# Side-chain chemistry at an antibody interface with a bacterial cytoplasmic protein

The site on this bacterial cytoplasmic protein posed a mixed chemical problem. Its helices presented aromatic and aliphatic side chains, which favor burial, interspersed with charged and polar groups, which need water or a hydrogen-bonding partner. An antibody Fv had to accommodate both. All structures and outcomes here were computed, and none came from a laboratory experiment.

Target sequence: MAKIGENVSALIDKTVDFMASSQAFREYLNKTPPRNVVPTEIPQENAQLYLQRLAYYRQLYRPQQEEK

Starting Fv: VH: EVQLVQSGAEVKKPGSSVKVSCKASGYTFTDYLINWVRQAPGQGLEWMGEIVIEKDRAFYAQKFQGRVTITADKSTSTAYMELSSLRSEDTAVYYCARRDVDDYGISAMDYWGQGTTVTVSS VL: DIQMTQSPSSLSASVGDRVTITCRISENIYKYLAWYQQKPGKAPKLLIYAADKLEDGVPSRFSGSGSGTDFTLTISSLQPEDFATYYCQHQVGHLATFGQGTKLEIK

Residues were numbered sequentially along each chain. Each variant was compared with the baseline, the best design up to that point, and its edits were discarded unless it became the new baseline.

## 1. Heavy-chain K55W

Heavy-chain K55, in CDR-H2, lay against target Y28. Following K55W, the complex showed impaired predicted binding. Tryptophan kept that contact and added a hydrogen bond to the Y28 backbone, so the contacts did not explain the decline.

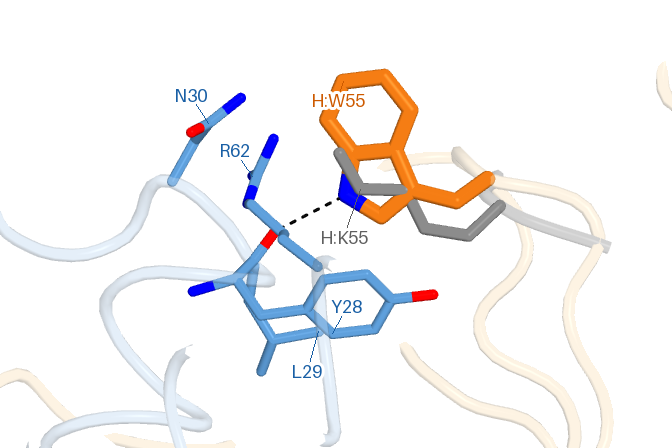
Heavy-chain K55W near target Y28, L29, N30 and R62, with the old side chain gray, the new one orange and target residues blue. In every panel, a dashed line is a polar contact in that particular model; only those that persist from model to model count as bonds in the text.

## 2. Heavy-chain R99Q

Heavy-chain R99, in CDR-H3, only grazed target F25. R99Q destabilized the modelled complex. The glutamine could not be placed with confidence, leaving the cause uncertain, although arginine may have supported the loop's shape.

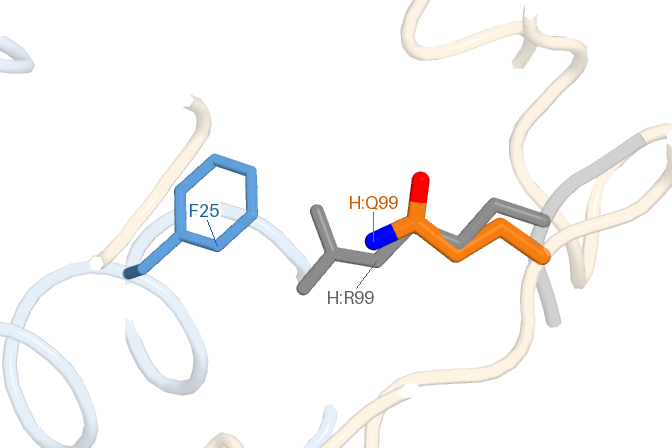
Heavy-chain R99Q with target F25.

## 3. Light-chain Y32R

Light-chain Y32, in CDR-L1, rested against target F18. Introducing Y32R lowered predicted binding. Arginine formed a hydrogen bond to target S22 but left F18, and light-chain V92 lost its contact with S22. The polar bond probably could not replace aromatic packing.

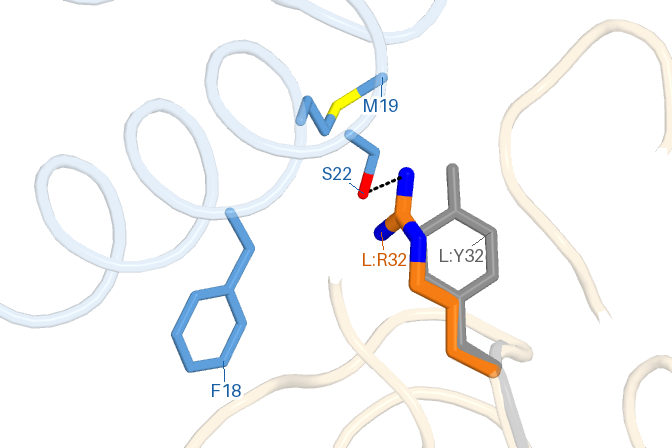
Light-chain Y32R with target F18, M19 and S22, the old binder overlaid on the new pose.

## 4. Heavy-chain R99K

R99K retained the positive charge of heavy-chain R99, which lay at the fringe of target F25. Next to the baseline, this variant was predicted to bind worse. Lysine, like glutamine, had no reliable placement. Charge alone thus seemed insufficient, and arginine's reach or guanidinium group may have mattered.

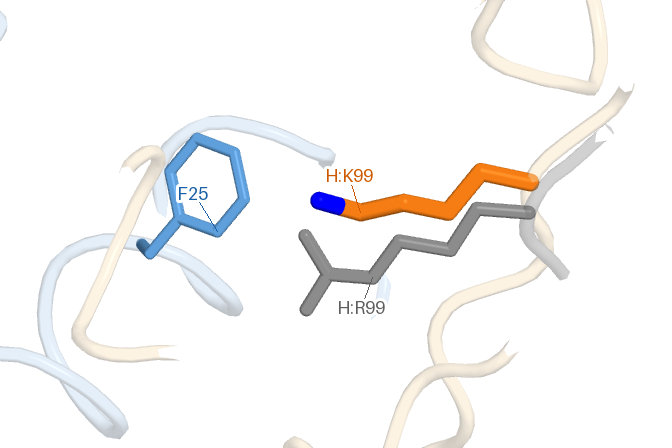
Heavy-chain R99K with target F25.

## 5. Heavy-chain G105V

Heavy-chain G105, in CDR-H3, brushed target S22 and R26. For the G105V variant, computed affinity declined. Valine found no consistent target contact. Heavy-chain L33 lost target L29, heavy-chain V52 lost target Y28, and heavy-chain D103 lost its backbone hydrogen bond to target R26. These scattered losses suggested that branched valine disturbed a loop conformation that glycine allowed.

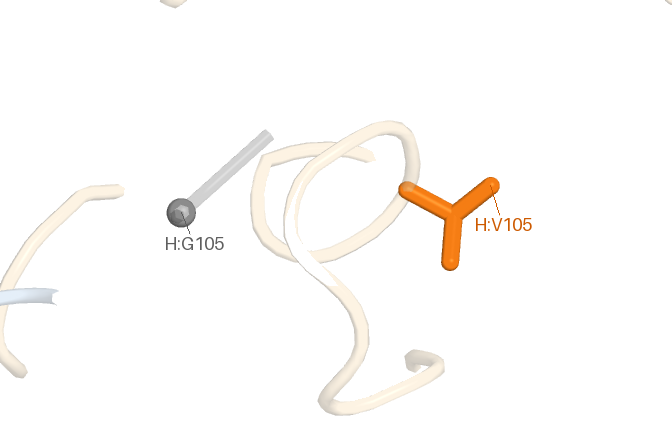
Heavy-chain G105V, with the old binder overlaid on the new pose and no target residue near enough to draw.

## 6. Heavy-chain D103E

Heavy-chain D103, in CDR-H3, made a backbone hydrogen bond with target R26. Following D103E, the complex showed improved predicted binding and became the baseline. Glutamate kept the bond, while heavy-chain K55 came close to the like-charged target R62. Neither observation explained the gain, though a longer acid might have better suited the basic surroundings of target R26 and K31.

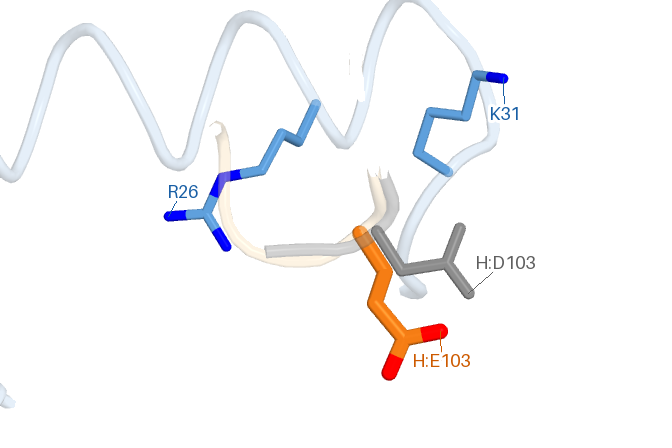
Heavy-chain D103E with target R26 and K31.

## 7. Light-chain E27Y + Y30P

In CDR-L1, light-chain E27 lay against target K14 and F18, while light-chain Y30 scarcely reached target E41. E27Y + Y30P stabilized the modelled complex, and both edits entered the baseline. Y27 covered target K14, T15 and F18, P30 skimmed F18, and light-chain N28 gained a backbone hydrogen bond to T15. The ring may have offered the helix a broader surface while proline stiffened the loop, but their contributions could not be separated.

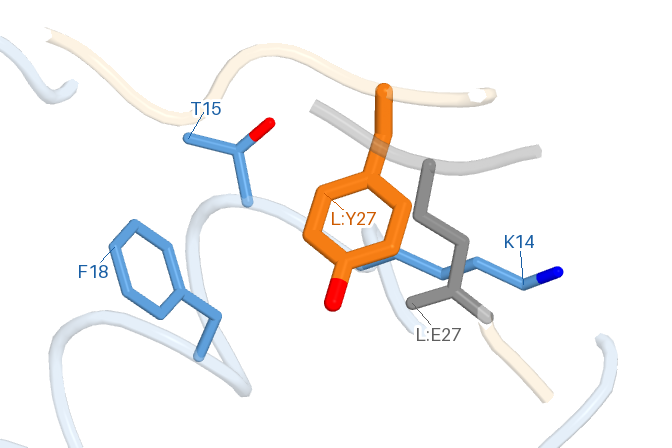
Light-chain E27Y with target K14, T15 and F18.

## 8. Light-chain V92I

Light-chain V92, in CDR-L3, contacted target F18 and S22. Introducing V92I left predicted binding essentially intact, and the baseline kept valine. Isoleucine touched the same residues, so its extra carbon apparently found little more to bury.

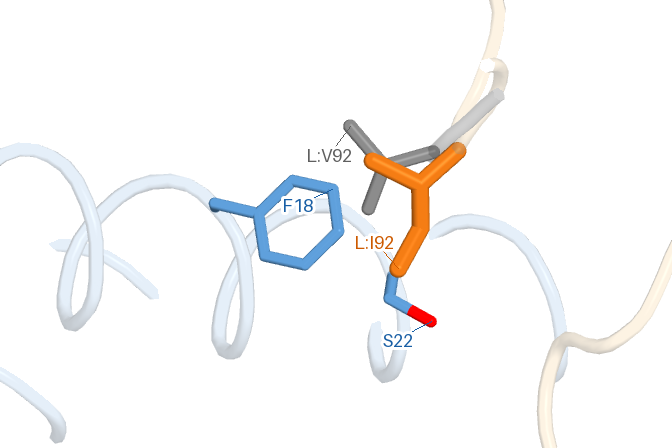
Light-chain V92I with target F18 and S22.

## 9. Heavy-chain D102E

Heavy-chain D102, in CDR-H3, touched target R26 and K31 only lightly. Relative to the baseline, the D102E variant was predicted to bind far worse. Glutamate remained peripheral, but target K31 lost its salt bridge with heavy-chain D100 and its backbone hydrogen bond with heavy-chain V101. Heavy-chain R57 also left target Y28. New contacts from light-chain Y32 to target S22 and R26 did not compensate. The shorter aspartate had probably helped to position its neighbors.

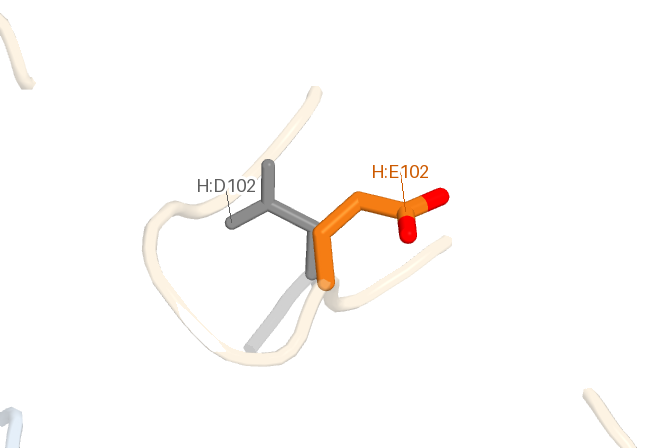
Heavy-chain D102E, with no target residue near enough to draw.

## 10. Heavy-chain E50L + D102S

Heavy-chain E50, in CDR-H2, grazed target F25, as heavy-chain D102 did target R26 and K31. For the E50L + D102S variant, computed affinity declined. Neither new residue held a target contact. Although light-chain H94 gained a backbone hydrogen bond to target Y61, the bonds from heavy-chain D100 and V101 to K31 disappeared again, as did that from heavy-chain E103 to R26. This was consistent with a structural role for D102, though E50L may have contributed.

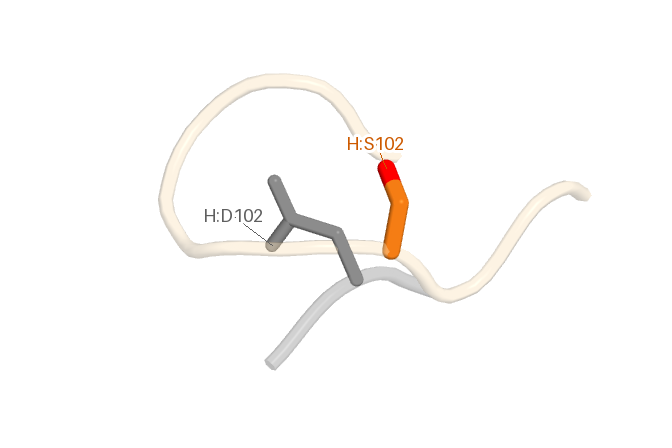
Heavy-chain D102S, with no target residue close enough to show.

## 11. Heavy-chain F59W + light-chain Y32W

Heavy-chain F59, in CDR-H2, lay against target Y28 and Y61, and light-chain Y32 against target F18. Following F59W + Y32W, predicted binding was about unchanged, and the baseline stood. W59 preserved its contacts and W32 extended to target M19 and S22, but light-chain Y27 lost target T15. Larger rings seemed tolerable together, with gains perhaps offset by losses.

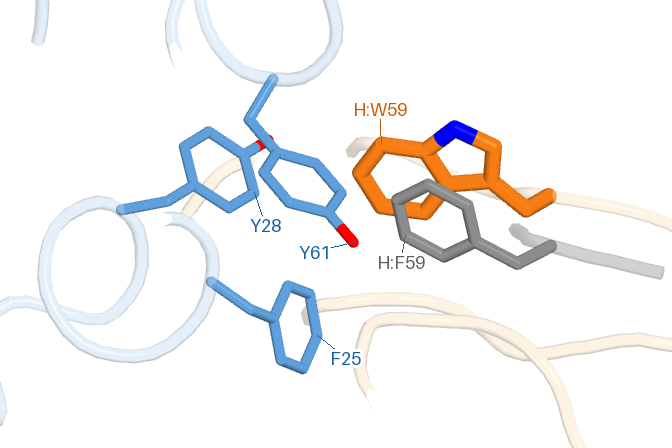
Heavy-chain F59W with target F25, Y28 and Y61.

## 12. Heavy-chain E50F + R57V

Heavy-chain E50 lay at the edge of target F25. Heavy-chain R57, also in CDR-H2, leaned on target Y28 and hydrogen-bonded to the backbone of target L60 and Y61. E50F + R57V strongly destabilized the modelled complex.

F50 settled against F25, but heavy-chain L33 and V52 lost that residue, and L33 also lost target L29. V57 hardly reached Y28 and could not replace arginine's hydrogen bonds, although light-chain H94 gained a backbone bond to Y61. Lost polar anchoring and crowding around F25 were both plausible causes.

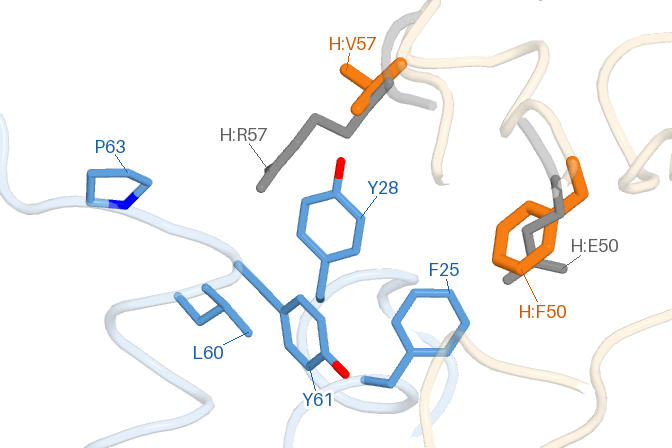
Heavy-chain E50F + R57V with target F25, Y28, L60, Y61 and P63.

## 13. Light-chain I29F

Light-chain I29, in CDR-L1, rested on target F18. Introducing I29F left predicted binding roughly intact, so isoleucine stayed. Phenylalanine also reached target T15, but light-chain Y27 and N28 already engaged that residue, which may have limited the benefit.

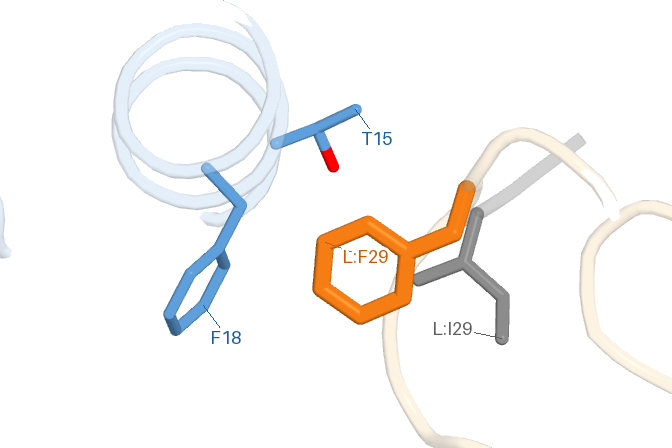
Light-chain I29F with target T15 and F18.

## 14. Light-chain P30F

Light-chain P30 made only glancing contact with target F18. The P30F variant was predicted to bind better than the baseline and replaced it. Phenylalanine spread across target T15, M19 and E41. Heavy-chain V101 gained contact with target R26, while light-chain V92 lost target S22. The ring probably buried surface that proline could not reach, including the nonpolar side chain of M19.

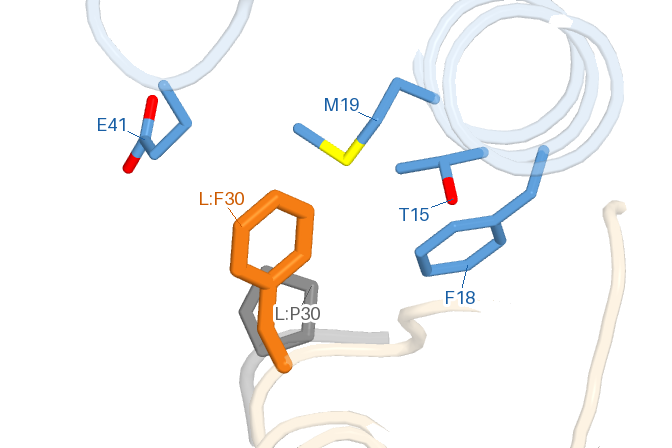
Light-chain P30F with target T15, F18, M19 and E41.

## 15. Light-chain F30I + H94G

Light-chain F30 covered target T15, M19 and E41. Light-chain H94, in CDR-L3, lay against target F25 and Y61 and hydrogen-bonded to Y61. For the F30I + H94G variant, computed affinity declined. I30 exchanged T15 for target F18, while G94 gave up the hydrogen bonding and only skimmed F25 and Y61. Heavy-chain F59 gained F25 and light-chain V92 regained target S22. Removing the histidine ring seemed the likelier cause, but neither edit was tested alone.

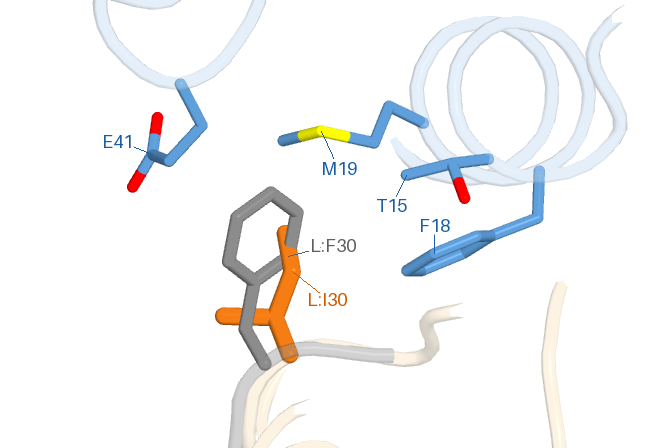
Light-chain F30I with target T15, F18, M19 and E41.

## 16. Light-chain Y32F + Q91R

Light-chain Y32 rested on target F18, which light-chain Q91, in CDR-L3, only brushed. Following Y32F + Q91R, the complex showed impaired predicted binding. Both positions kept similar contacts, while heavy-chain F59 took over from heavy-chain V52 against target F25. The contacts offered no clear explanation, and either the missing hydroxyl or the added charge could have been responsible.

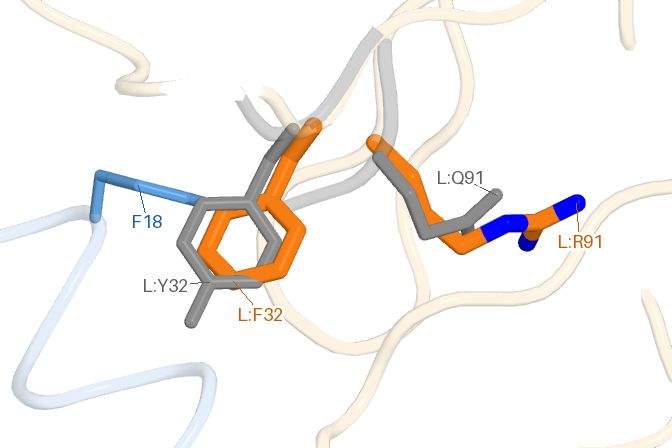
Light-chain Y32F + Q91R with target F18.

## The resulting design and what the target favored

The best design was variant 14, which differed from the start by heavy-chain D103E and light-chain E27Y + Y30F. It was predicted to bind far better than the starting Fv, with moderate confidence in the modelled interface.

Final Fv: VH: EVQLVQSGAEVKKPGSSVKVSCKASGYTFTDYLINWVRQAPGQGLEWMGEIVIEKDRAFYAQKFQGRVTITADKSTSTAYMELSSLRSEDTAVYYCARRDVDEYGISAMDYWGQGTTVTVSS VL: DIQMTQSPSSLSASVGDRVTITCRISYNIFKYLAWYQQKPGKAPKLLIYAADKLEDGVPSRFSGSGSGTDFTLTISSLQPEDFATYYCQHQVGHLATFGQGTKLEIK

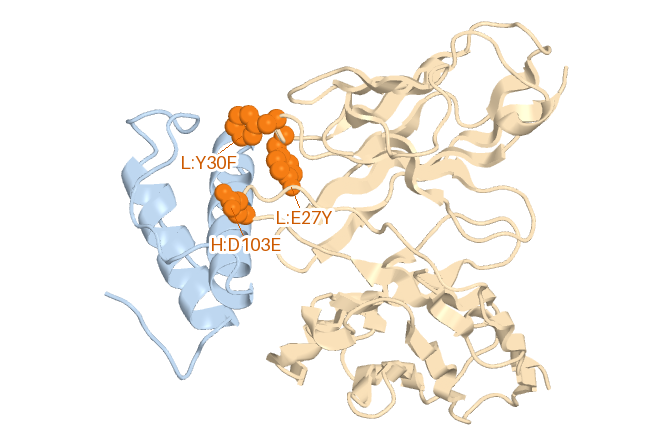
The final complex, with the target pale blue, the binder pale orange and side chains that differ from the start as orange spheres.

The predictions favored nonpolar and aromatic coverage of the helices. Light-chain Y27 and F30 covered target K14, T15, M19 and E41, while light-chain Y32, H90 and V92 surrounded target F18. Heavy-chain L33, V52 and F59, with light-chain H94, engaged the patch formed by target F25, Y28, L29 and Y61.

Around this packing, the predictions favored specific polar groups. Heavy-chain R57 and light-chain H94 supplied hydrogen bonds around target L60 and Y61, heavy-chain D100 paired with target K31, and heavy-chain E103 held target R26. Acid length mattered in opposite ways, with glutamate preferred at heavy-chain 103 and aspartate at 102.

The predictions argued against arginine at light-chain 32, tryptophan at heavy-chain 55, and replacing heavy-chain R99, D102 or G105, even though these CDR-H3 residues scarcely touched the target. Enlarging light-chain I29 or V92, which already lay against target F18, brought no clear predicted benefit.